Target, an orotate phosphoribosyltransferase from Gemmatimonadota (possibly one domain): MTDRDALMRLLAEHSIRRGKFVLASGKISSIYVDARLTTMSPEGMTLIGPIALQKIRTTGWNPDSIGGLTLGADPISFAISYASSISSQPLRAFTVRKETKSHGTRNLIEGPFIRGDQVVIIEDVITTGKSAIQAIEAVYEADGKVLGVLALIDREEGGLEAVQTSGHNVLSILSIREILEIERNQKSY

Starting minibinder: MPILFEADDEDDVAEVEELEDLGVDDDGNPVLRYRVTDARSGDVMEATARTVVDDDGNVLLRRIS

The site includes target strands around K20–L23 and G26–I28, which pair with binder strands 1 and 4. Next to them, an acidic binder loop faces target R36, K98 and the D124–S131 segment. All structures and binding outcomes here come from computational prediction, not measurement. Each variant is built on and compared with the working design, the best so far, and its substitutions are dropped unless noted.

## Variant 1

A14L+L61K is far inferior by the score. Originally, binder A14 and L61 form backbone hydrogen bonds with target V22 and G26, respectively, and L61 rests against target V22 and I28. The variant has no reliable pose, so crowding by leucine and poor nonpolar packing by lysine are only possibilities.

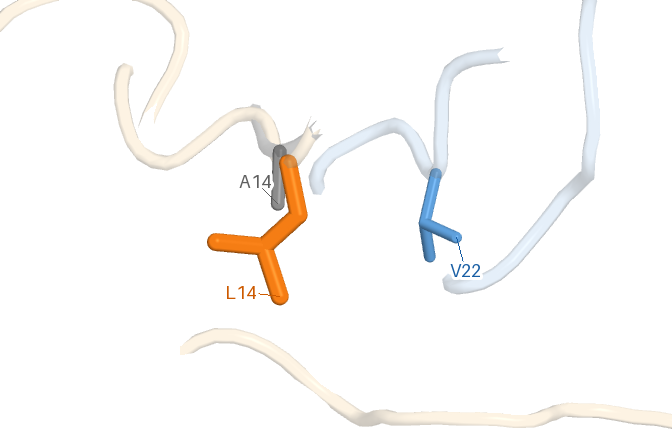
A14L beside target V22, with the old side chain gray, the new one orange and target residues blue. Here and below, any dashes link polar atoms that lie close in one sampled model; the description keeps to bonds found in a majority of the models.

## Variant 2

The calculation strongly disfavors V16E+V59I. Binder V16 pairs with target K20 and touches V22, while binder V59 pairs with target I28. The variant cannot be placed with confidence. Putting charge into the nonpolar contact at 16 seems the more disruptive change, though neither is tested alone.

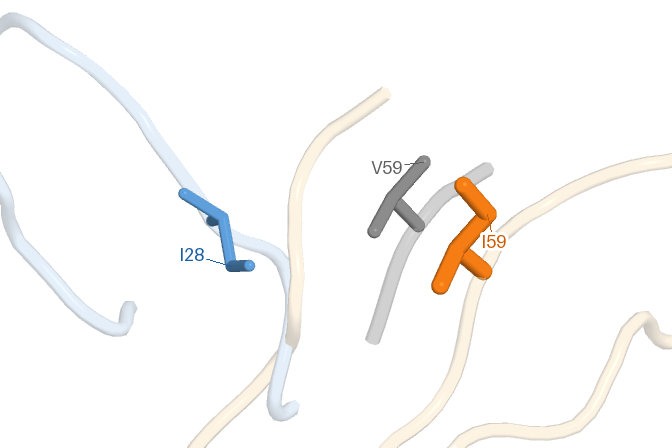
V59I near target I28, with the variant laid onto the earlier pose.

## Variant 3

L60I+L61Y is inferior by a wide margin. On strand 4, I60 keeps contact with target G26 but loses K27. Y61 still covers target V22 and I28 and hydrogen-bonds to K20, but the backbone bond to G26 disappears. The larger ring may pry the paired strands apart.

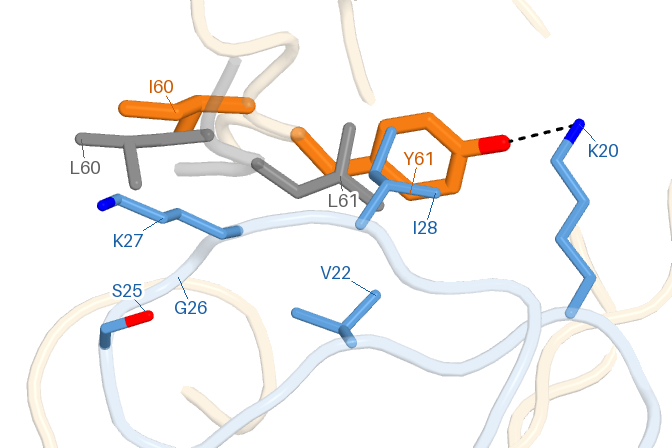
L60I+L61Y with target K20, V22 and S25–I28.

## Variant 4

E10R+D11N is disfavored by the calculation. Binder E10 accepts hydrogen bonds from the backbone of target T127–S131, an arrangement typical of anion-binding pockets. Arginine cannot do this and only grazes target S131 and Q134. N11 gives up the aspartate's salt bridges to target R36 and K98 and finds no stable partner.

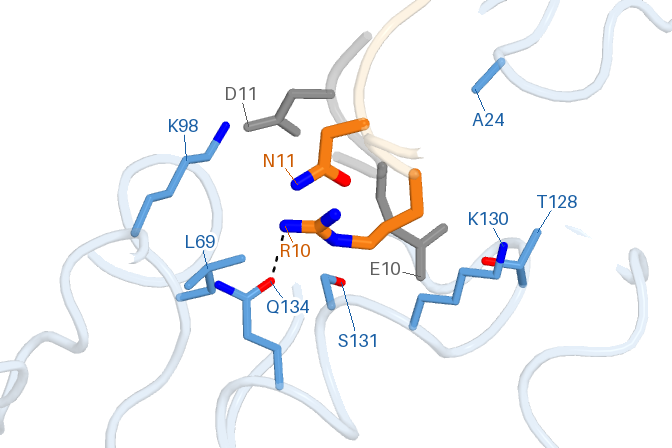
E10R+D11N near target K98, T128, K130, S131 and Q134.

## Variant 5

The score is essentially unchanged by D12N+A39L. Binder loop position 12 keeps its backbone bond to target A24, which needs no particular side chain. L39 loses alanine's backbone bond to target R17 but touches F21 as well as Y32, possibly an even trade.

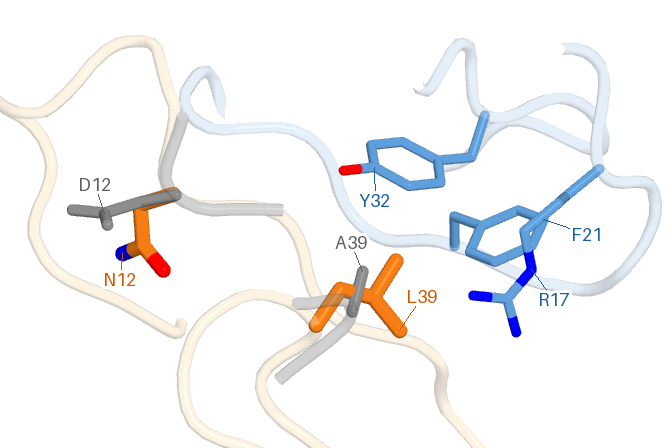
D12N+A39L with target R17, F21 and Y32.

## Variant 6

E10L+R40W is heavily disfavored. W40 replaces a positive charge near target R36 with packing against R36 and L71. Leucine, however, cannot accept the hydrogen bonds of E10 and makes no lasting contact. The salt bridges from binder D9 to target K98 and binder D11 to target R36 also vanish, suggesting that the acidic loop loses its hold.

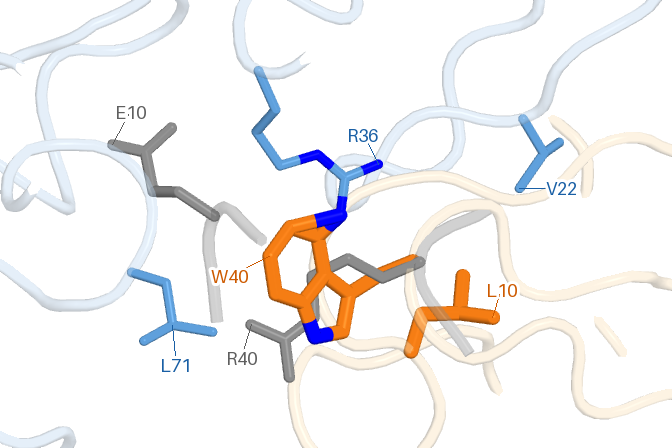
E10L+R40W with target V22, R36 and L71, the old binder laid onto the new pose.

## Variant 7

By the score, A7E+E18K is inferior. Binder A7 only brushes the target, and E7 finds no consistent partner. On strand 1, K18 turns a salt bridge with target K20 into a meeting of like charges, a plausible cost. Binder D11 also loses its bridge to target R36.

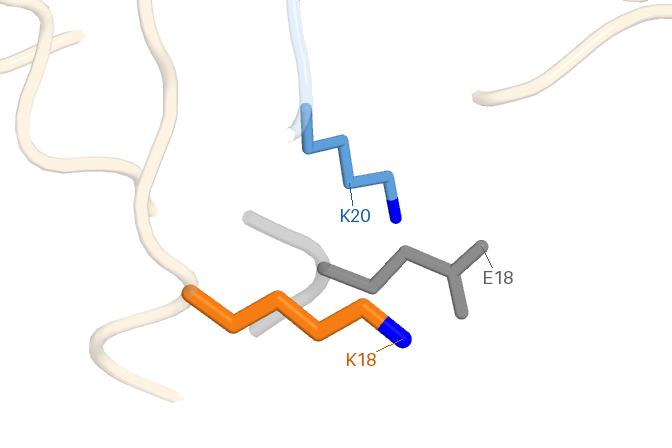
E18K beside target K20.

## Variant 8

The calculation disfavors D9Y+L60Q. Y9 trades a salt bridge with target K98 for packing against L69 and Q134, and neighboring binder D11 loses target R36. Q60 touches target G26 and K27 just as leucine does, so the loop's lost charge pairs are the likelier cause.

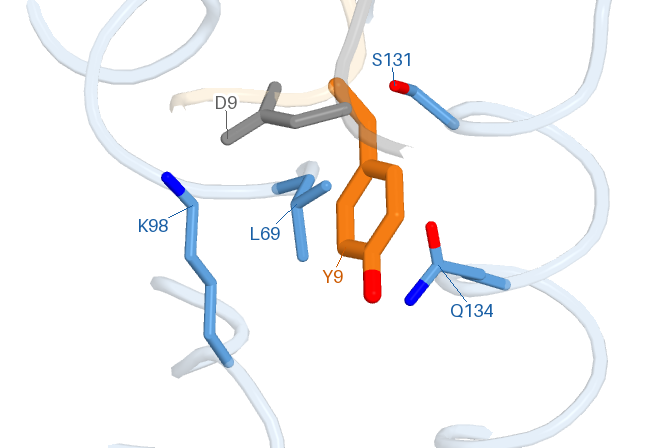
D9Y among target L69, K98, S131 and Q134.

## Variant 9

D12I+E15W proves far inferior by the score. Beforehand, binder D12 bonds to the backbone of target A24 and binder E15 lies against target F21. No dependable pose remains to explain the result. Two bulky nonpolar groups may distort the start of strand 1.

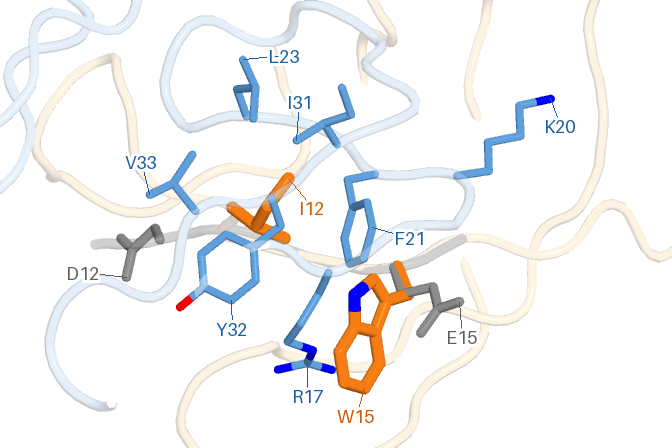
D12I+E15W near target R17, F21, L23 and Y32, with the variant laid onto the earlier pose.

## Variant 10

D11N+V59E is favored by the calculation and becomes the working design. N11 exchanges salt bridges with target R36 and K98 for a hydrogen bond to D124, an acid better matched by an amide than by another acid. E59 preserves valine's pairing and packing with target I28. Neither change is isolated, but the contrast with variant 4 suggests that N11 may need E10 to position it.

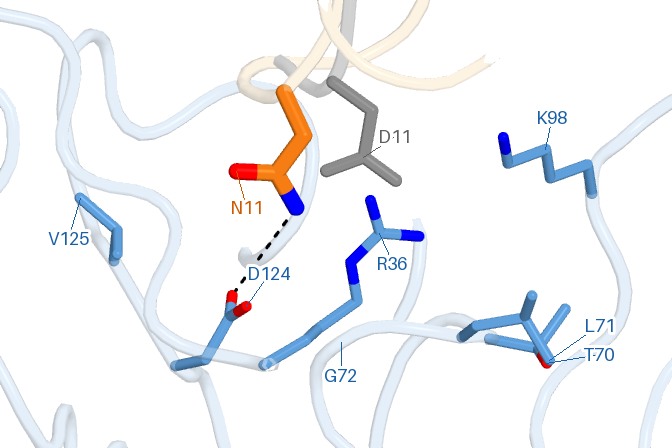
D11N with target R36, K98, D124 and V125.

## Variant 11

V13W+R40D is inferior by the score. W13 retains valine's contacts with target F21, L23 and Y32 and reaches S29 and R155, while D40 forms a salt bridge with target R36. These gains do not explain the outcome. Binder E59 stops packing against target I28, so the large ring may shift the binder.

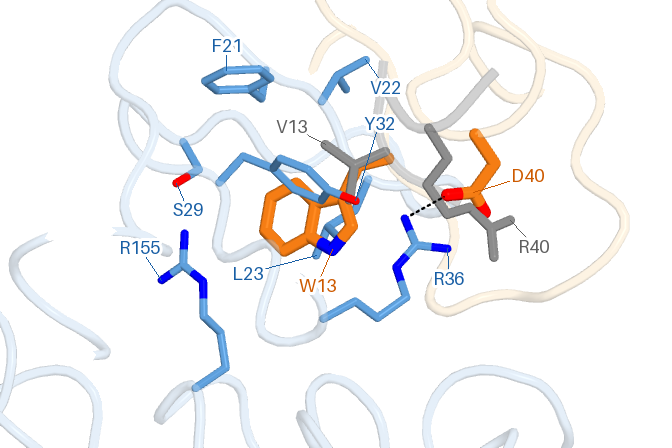
V13W+R40D with target F21, L23, S29, Y32, R36 and R155.

## Variant 12

The calculation disfavors L4Y+A39Y. Y4 loses leucine's contact with target V22. Y39 extends beyond alanine's footprint, touching target F21 and hydrogen-bonding to R17 and D34. Meanwhile binder V13 loses target L23, and binder E15 loses a salt bridge to target R17, so the tyrosine may be displacing its neighbors.

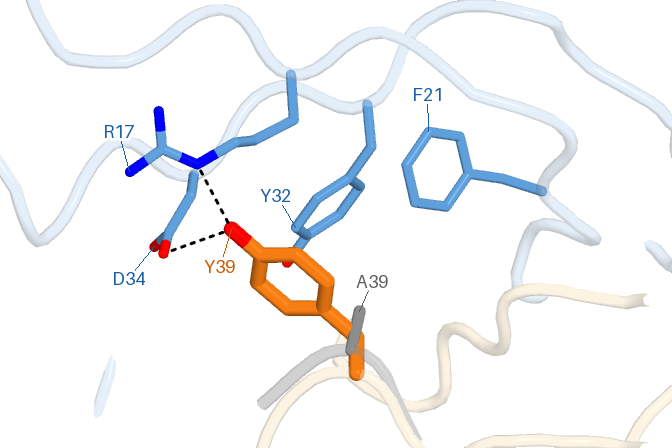
A39Y among target R17, F21, Y32 and D34.

## Variant 13

With L4M+E10K, the design is inferior by the score. M4 extends its packing from target V22 to L23 and A24. K10 forms salt bridges with target E123 and D124 but abandons glutamate's hydrogen bonds to T127–G129. Matching the nearby acids apparently does not make up for leaving the anion pocket empty.

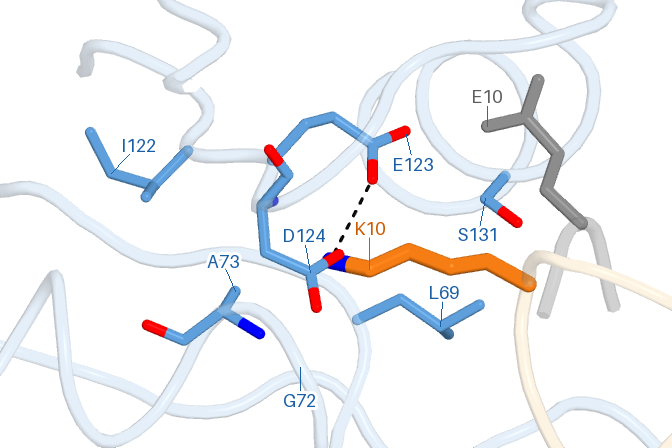
E10K near target E123, D124 and S131.

## Variant 14

A14G+E18K is strongly disfavored by the calculation. G14 keeps the backbone bond to target V22, but glycine is flexible and may destabilize strand 1. K18 again forfeits the salt bridge to target K20. The larger setback than in variant 7 hints at a cost from glycine, although the backgrounds differ.

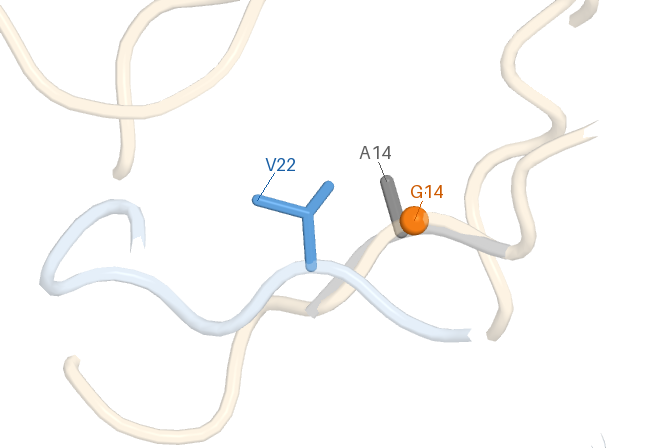
A14G opposite target V22.

## Variant 15

V13K+A39I comes out inferior by the score. K13 keeps target L23 and Y32 but loses F21 and brings charge to a largely nonpolar patch. I39 gains target F21 and loses the backbone bond to R17. Since leucine makes the same trade in variant 5 without net harm, lysine is the likelier problem.

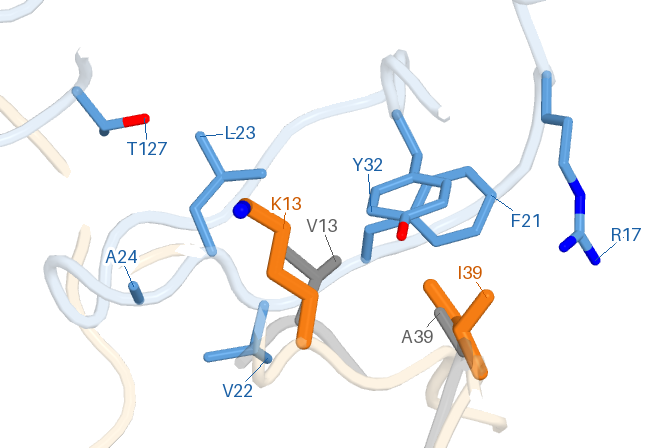
V13K+A39I with target R17, F21, L23 and Y32.

## Variant 16

E10Q+N11D is disfavored. Glutamine has nearly the shape of glutamate, yet Q10 loses the hydrogen bonds to target T127–G129 and only skims the pocket, suggesting that charge matters here. The restored D11 loses the bond to target D124 without regaining its original salt bridges.

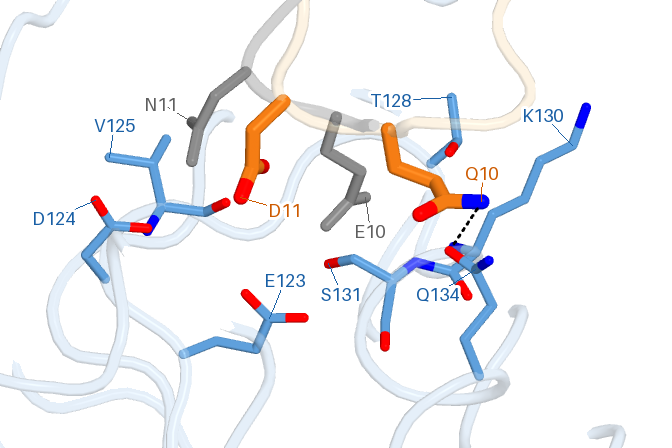
E10Q+N11D near target D124, V125, T128, S131 and Q134.

## Variant 17

V13A+T51V is superior by the score, and both substitutions are kept. A13 still touches target L23 and Y32, while binder A39 takes over the contact with target F21. The smaller side chain may let the surfaces settle together. On strand 3, V51 loses threonine's marginal contact with target I28, so any benefit from it is probably indirect. The credit cannot be divided.

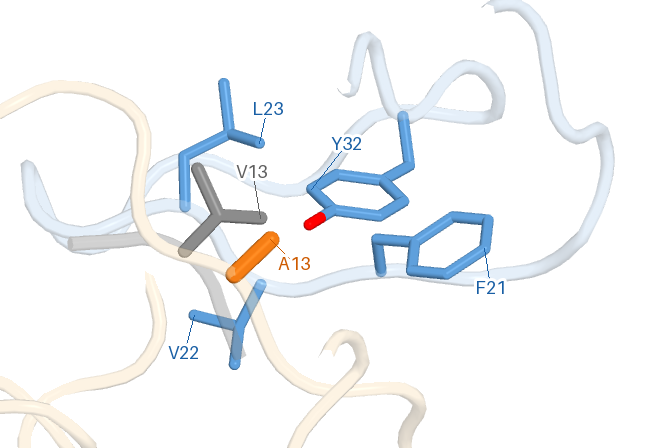
V13A with target F21, V22, L23 and Y32.

## Resulting design

The best design carries D11N+V13A+T51V+V59E and is far superior to the start by the score, with a confidently predicted interface.

Final sequence: MPILFEADDENDAAEVEELEDLGVDDDGNPVLRYRVTDARSGDVMEATARVVVDDDGNELLRRIS

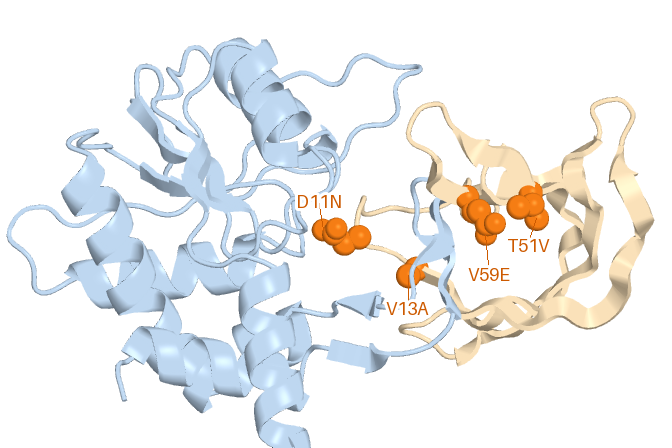
The final complex, with the target pale blue, the binder pale orange and side chains changed from the start as orange spheres.

## What the predictions favor

The predictions favor glutamate at binder position 10, bonded to the backbone of target T127–S131. Every variant with a basic, nonpolar or amide replacement is disfavored. Beside it, the best design has asparagine at 11, now hydrogen-bonded to target V125 and T127. Acids at binder 9, 15 and 18 pair with target R36, R17 and K20, respectively.

The rest of the modelled interface depends on strand pairing, with binder 14 and 16 against target V22 and K20, and binder 59 and 61 against target I28 and G26. Alanine suits 14, valine 16 and leucine 61, while 59 accepts glutamate. Small nonpolar residues at binder 13 and 39 fit target F21, L23 and Y32, with leucine also tolerated at 39.

Because every substitution is tested in a pair, the cautions are inferences: avoid large aromatics at binder 13, 39 and 61, lysine at 13 and 18, and glycine or leucine at 14. The calculation repeatedly disfavors variants that add contacts while disturbing the existing ones.